Variants of a minibinder against a DUF2922 protein

The target is a DUF2922 domain-containing protein from Phascolarctobacterium.

Target sequence: MEKVLQLVFKKADGKQKVLNVTDPRENVTAEEARTAMQSIVDSGVFNADGNALAEVVEARVRTTEVNVLK

Starting binder sequence: DDNDPNTLWGQFVQAVEDTVAFYLENDPGNPKGLRRMVRKLDRILKAANKIIAAGIWRDPKRDRRKARRLKRMIEKLKKLPQ

The two are predicted to dock like this:
């Protein structure tokens, strides 16, 4: 079972960008995730396709399970 | 994976690479351009350390290793010839 924390941002052009956090802590709270995301926005160091990450939208955990058929 | 730009650590690496590429494409040998590059690299490292402090990864030792690797990469790039 694999879990990825997805950090969803809105870019300056109004479109969204998702940054994946692999191997996240099991008990990451919404507040912890949004604090990290806000620091990313405030730093101004990232963009996607020439558009700065401008706004925090949400954080979500995606879980993937693979069952091998024998 | 640090090489995947859709991951958070991959984005830090991408930001460093983009910063150096911009300097090399627009300002090579220009002291003002070099200073802009160095300031941006320092901001990237500061942001990485702040994200580690947020504690969202399972293994903080792995995060510290990734930050040290990023720091070494940035320090090598600051020594590039002007």
């Amino acid at each position: 079972m694999e879990k990825v924390l997805q950090l969803v941002f809105k870019k300056a052009d109004g479109k969204q960008k998702v940054l994946n956090v692999t191997d996240p802590r099991e008990n990451v709270t919404a507040e912890e995730a949004r604090t990290a995301m806000q620091s990313i926005v405030d730093s101004g160091v990232f963009n996607a396709d020439g558009n700065a990450l401008a706004e925090v939208v949400e954080a979500r955990v995606r879980t993937t399970e693979v069952n091998v058929l024998k | 994976d640090d090489n995947d730009p859709n991951t958070l650590w991959g984005q830090f690496v991408q930001a460093v690479e983009d910063t150096v590429a911009f300097y090399l494409e627009n300002d090579p040998g220009n002291p003002k351009g070099l200073r802009r590059m160095v300031r941006k690299l320092d901001r990237i490292l500061k942001a990485a350390n702040k994200i580690i402090a947020a504690g969202i990864w399972r293994d903080p030792k792995r995060d510290r290793r990734k930050a040290r690797r990023l720091k070494r990469m940035i320090e090598k790039l600051k020594k590039l010839p002007q």

Every structure here, and every gain, loss or tie, is computed rather than measured.

We begin by changing the binder from W to L at position 57. Predicted affinity holds about level, so the starting design remains the parent, the one we build on. The tryptophan, in a loop, rests against target V21, while leucine hardly reaches it. Neighboring binder residues pick up contacts, which may offset the loss.

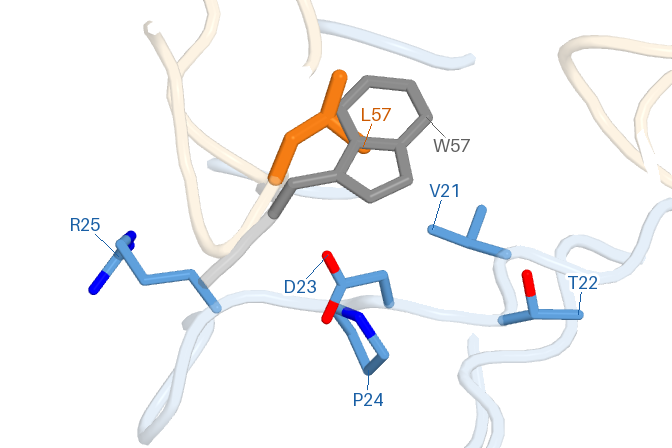
W to L at position 57, near target V21 to R25, with the old side chain gray, the new one orange and target residues blue. Only one of the repeated predictions is pictured each time, with dashes for its possible hydrogen bonds; only those that persist from model to model count as bonds in the text.

Next come two edits together, Q to A at position 11 and K to T at position 50. This variant scores above the parent and replaces it. Alanine keeps the glutamine's contact with target F46, and threonine only grazes target S39, where the lysine lay. Shorter side chains may cost less to hold still, but we cannot credit either edit alone.

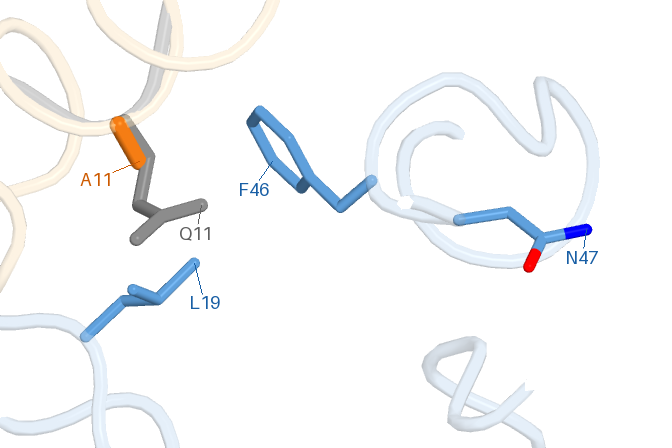
Q to A at position 11, with target L19, F46 and N47.

Now take N to D at position 6 with R to K at position 43. Predicted affinity barely moves, and neither edit is kept. A hydrogen bond to target K17 becomes a salt bridge, while the lysine trades arginine's hydrogen bond to the backbone of target S43 for contact with target V45.

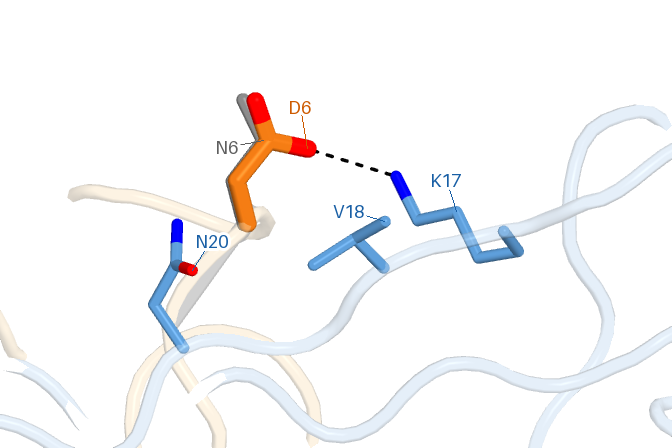
N to D at position 6, with target K17, V18 and N20.

With R to G at position 58, the variant roughly ties with the parent, which stays. Glycine gives up the salt bridge, packing and backbone hydrogen bond with target D23. Those contacts look valuable, yet here they seem to add little overall.

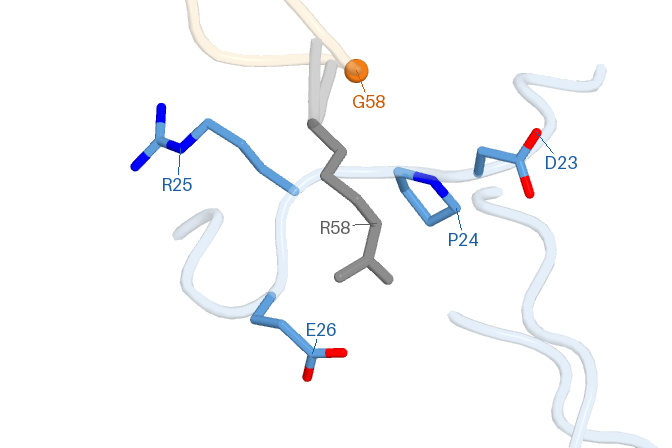
R to G at position 58, beside target D23 to E26.

What about W to F at position 57? Predicted affinity rises, and this becomes the parent. Both rings lie against target V21, while binder I56 shifts from target V21 to A36. The smaller ring may let the loop settle more comfortably without giving up its own hydrophobic contact.

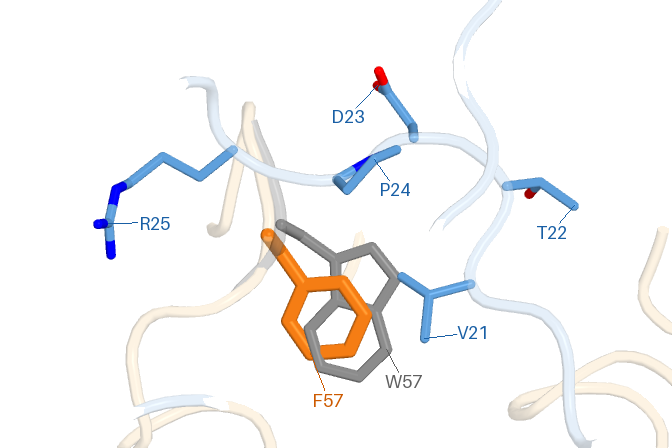
W to F at position 57, beside target V21 to R25.

From there, F to Y at position 57 scores below the parent, so we keep phenylalanine. Tyrosine still meets target V21, and the binder even gains packing elsewhere, so the contacts do not explain the drop. Perhaps the added hydroxyl is poorly accommodated.

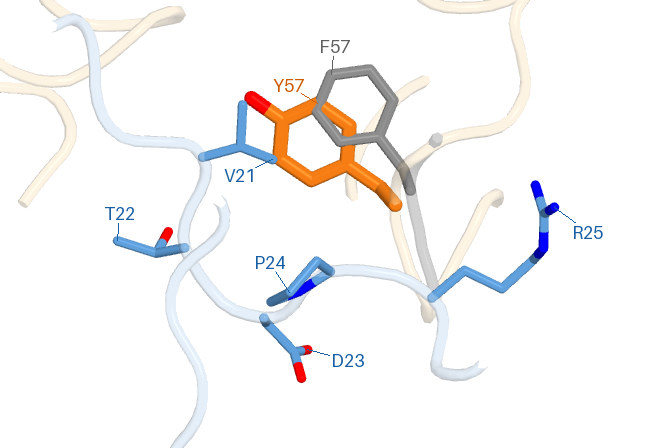
F to Y at position 57, beside target V21 to R25.

We then pair A to F at position 15 with R to N at position 58. Predicted affinity falls, and both are dropped. Asparagine hydrogen bonds to target D23 in place of the salt bridge. The new ring sits on target V45, and binder positions 11, 12 and 15 all lose target F46. Since glycine is tolerated at 58, crowding at 15 is the likelier cause.

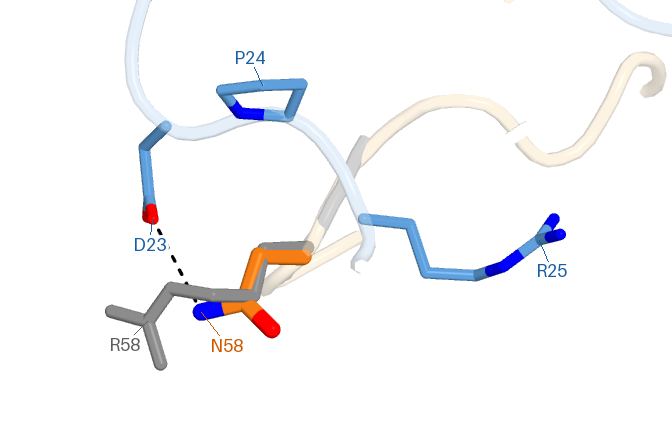
R to N at position 58, with target D23, P24 and R25.

On its own, N to D at position 6 scores about even with the parent and is left behind. Aspartate pairs with target K17 and adds a backbone hydrogen bond to target N20. The cost of drawing a charge away from water may cancel the benefit.

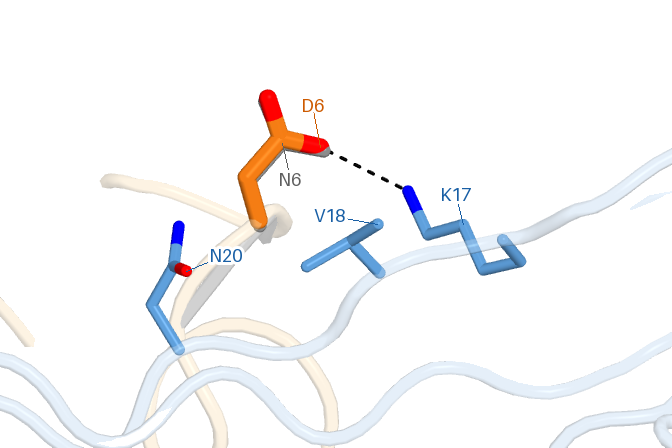
N to D at position 6, near target K17, V18 and N20.

Back in the binder's other contact loop, we make F to L at position 57. Predicted affinity falls, and the parent stands. Leucine only brushes target V21, and binder I56 loses target L5. This fits the earlier tie between leucine and tryptophan: phenylalanine outscores both, perhaps by combining enough reach with modest bulk.

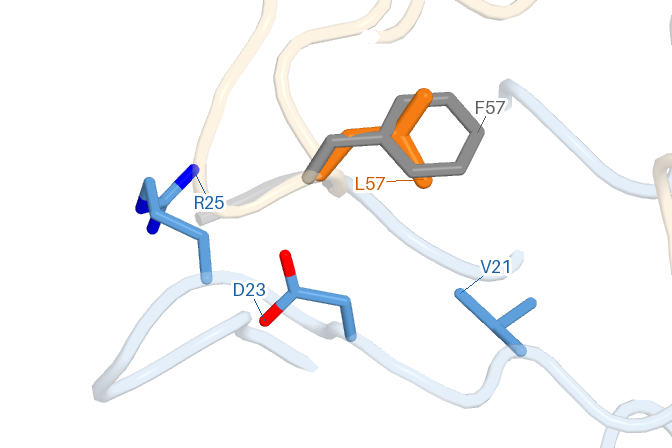
F to L at position 57, with target V21, D23 and R25.

Consider F to V at position 12 together with R to W at position 58. The pair scores below the parent and is set aside. Valine still touches target F46, while tryptophan retains only the backbone hydrogen bond to target D23. Valine may be too small, or tryptophan awkward in the loop; this variant cannot separate them.

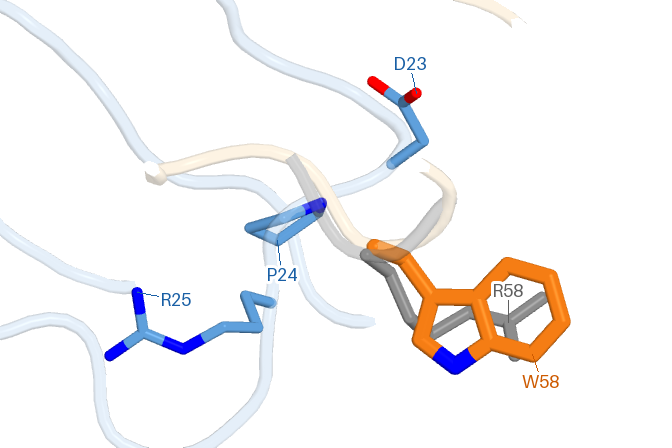
R to W at position 58, with target D23, P24 and R25.

At the same sites, we try F to R at position 12 and R to E at position 58. Predicted affinity falls sharply, and neither carries forward. Arginine hydrogen bonds to the backbone of target V45 but brings a charge against the nonpolar target F46. Glutamate loses the salt bridge and puts a like charge near target D23. Either mismatch could contribute.

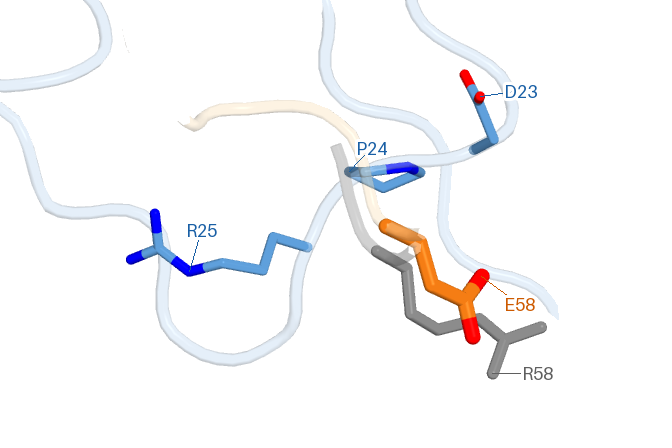
R to E at position 58, with target D23, P24 and R25.

Changing T to L at position 7 leaves predicted affinity essentially unchanged, so threonine stays. It scarcely meets the target, whereas leucine leans on target N20. A greasy side chain probably gains little from so polar a partner.

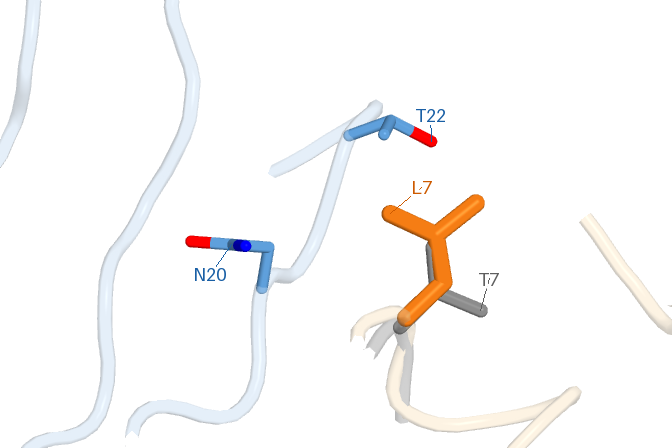
T to L at position 7, with target N20 and T22.

In the binder's first helix, A to N at position 15 scores below the parent and is discarded. Both residues contact target F46, so we have to look to chemistry for a reason. A larger, polar amide probably suits that ring less well than a methyl group, and asparagine is also a poorer helix former.

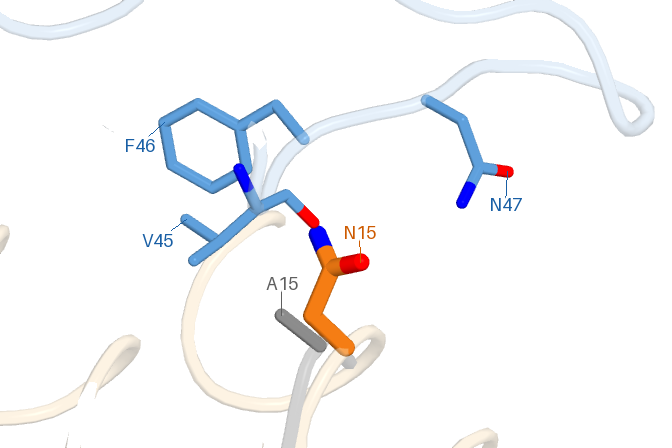
A to N at position 15, with target V45, F46 and N47.

Now we combine A to M at position 11 with I to P at position 44. Predicted affinity falls a long way, and we keep the parent. Methionine holds target L19 and F46 and extends to target L53, and proline still touches target V45. With no contact lost, suspicion rests on proline, which cannot donate a backbone hydrogen bond within the second helix, though methionine may share the blame.

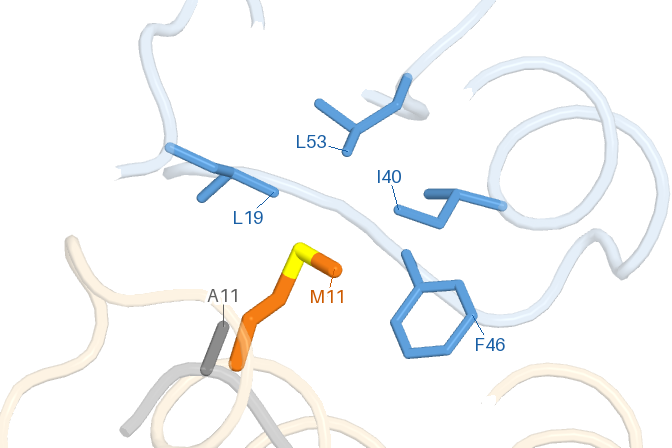
A to M at position 11, with target L19, I40, F46 and L53.

Take F to I at position 12 by itself. It scores above the parent and takes its place. Isoleucine keeps the contact with target F46, although binder A11 loses it. Along the second helix, binder R43, T50 and A54 gain packing against target V45, S39 and T35, respectively. A trimmer hydrophobic residue may allow that helix to seat more closely.

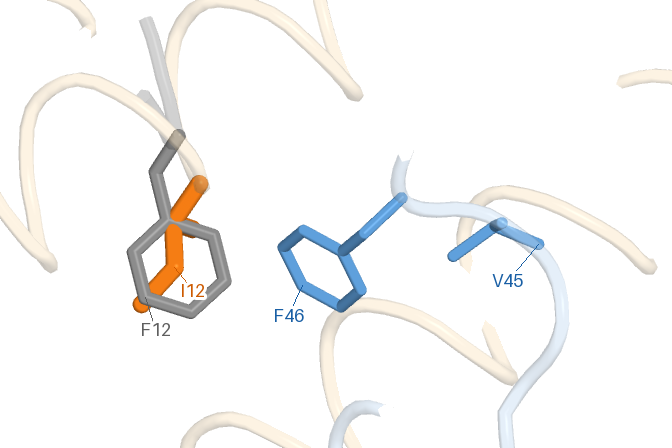
F to I at position 12, with target V45 and F46.

On this parent we revisit N to D at position 6. Predicted affinity is again about the same, and asparagine remains. The salt bridge to target K17 and the extra hydrogen bond to target N20 reappear, with no evident advantage over the neutral amide.

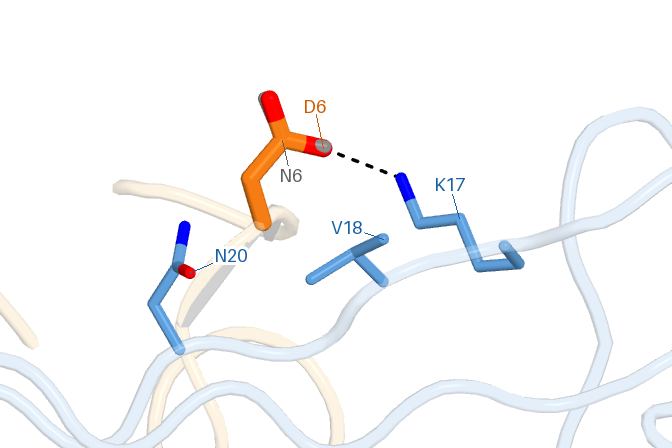
N to D at position 6, alongside target K17, V18 and N20.

Moving to the second helix, we make I to F at position 51. The variant scores far below the parent and is dropped. Both side chains meet target A36 and I40, so the contacts offer no explanation. A rigid ring may simply be too bulky where the binder and target helices meet.

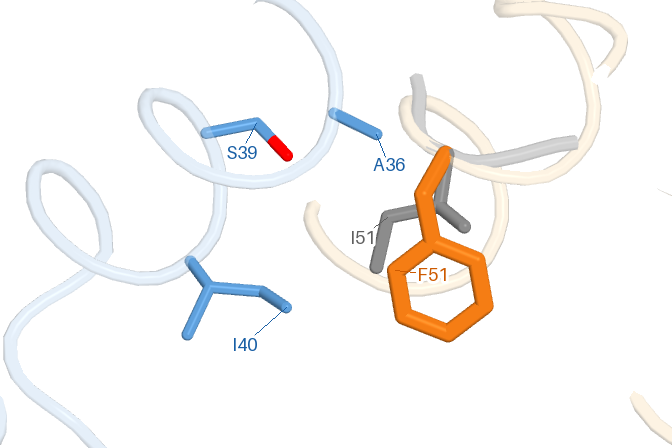
I to F at position 51, with target A36, S39 and I40.

And I to L at position 51? That scores about level, so isoleucine stays. Leucine also covers target A36 and I40, with some reshuffling elsewhere. The site appears to accept different branching at the same size.

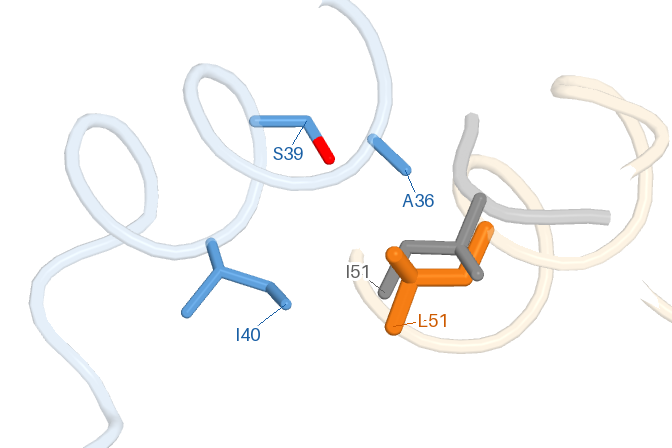
I to L at position 51, with target A36, S39 and I40.

With I to Y at position 56, predicted affinity falls steeply, and the edit is not kept. Isoleucine nestles among target L5, V28 and E32. Tyrosine loses the first two and lies against target E32 and A36, while the backbone pairing with target R25 passes to binder F57. The large, polar-tipped ring probably fits this pocket poorly and displaces the loop.

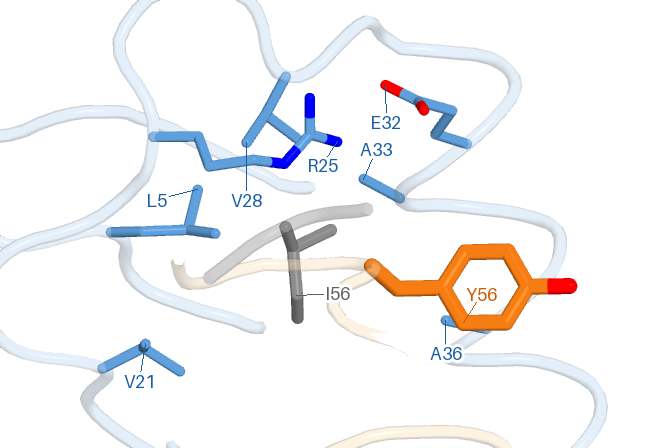
I to Y at position 56, with target residues including L5, R25, V28, E32 and A36.

The best design overall carries Q to A at position 11, F to I at position 12, K to T at position 50 and W to F at position 57. It scores far above the start, and its interface is predicted with confidence.

Final binder sequence: DDNDPNTLWGAIVQAVEDTVAFYLENDPGNPKGLRRMVRKLDRILKAANTIIAAGIFRDPKRDRRKARRLKRMIEKLKKLPQ

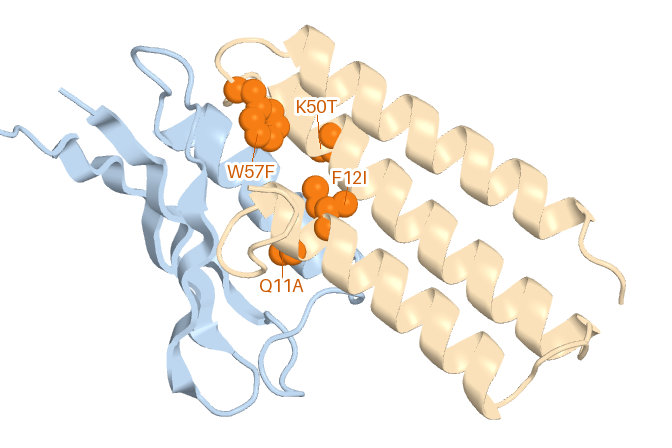
The whole final complex, with the target pale blue, the binder pale orange and side chains that differ from the start as orange spheres.

So what does this target want? The predictions favor nonpolar side chains of carefully matched size. Around target L19, V45 and F46, that means alanine at binder positions 11 and 15 and isoleucine at 12 and 44. Against the target helix, they favor isoleucine or leucine at binder position 51, with threonine at 50 supported only alongside alanine at 11. In the binder loop, they favor isoleucine at 56 against target L5 and V28, and phenylalanine at 57 against target V21.

Backbone hydrogen bonds from binder positions 6 and 8 to target N20, and from 56 and 58 to target R25 and D23, frame this packing, while salt bridges at binder positions 6 and 58 seem optional. The predictions argue against aromatic rings at binder positions 51 and 56, a polar amide at 15, and tyrosine, leucine or tryptophan at 57. Less certainly, because the edits come in pairs, they also discourage bulk at 15, a charge at 12, an acid at 58 and proline in the second helix.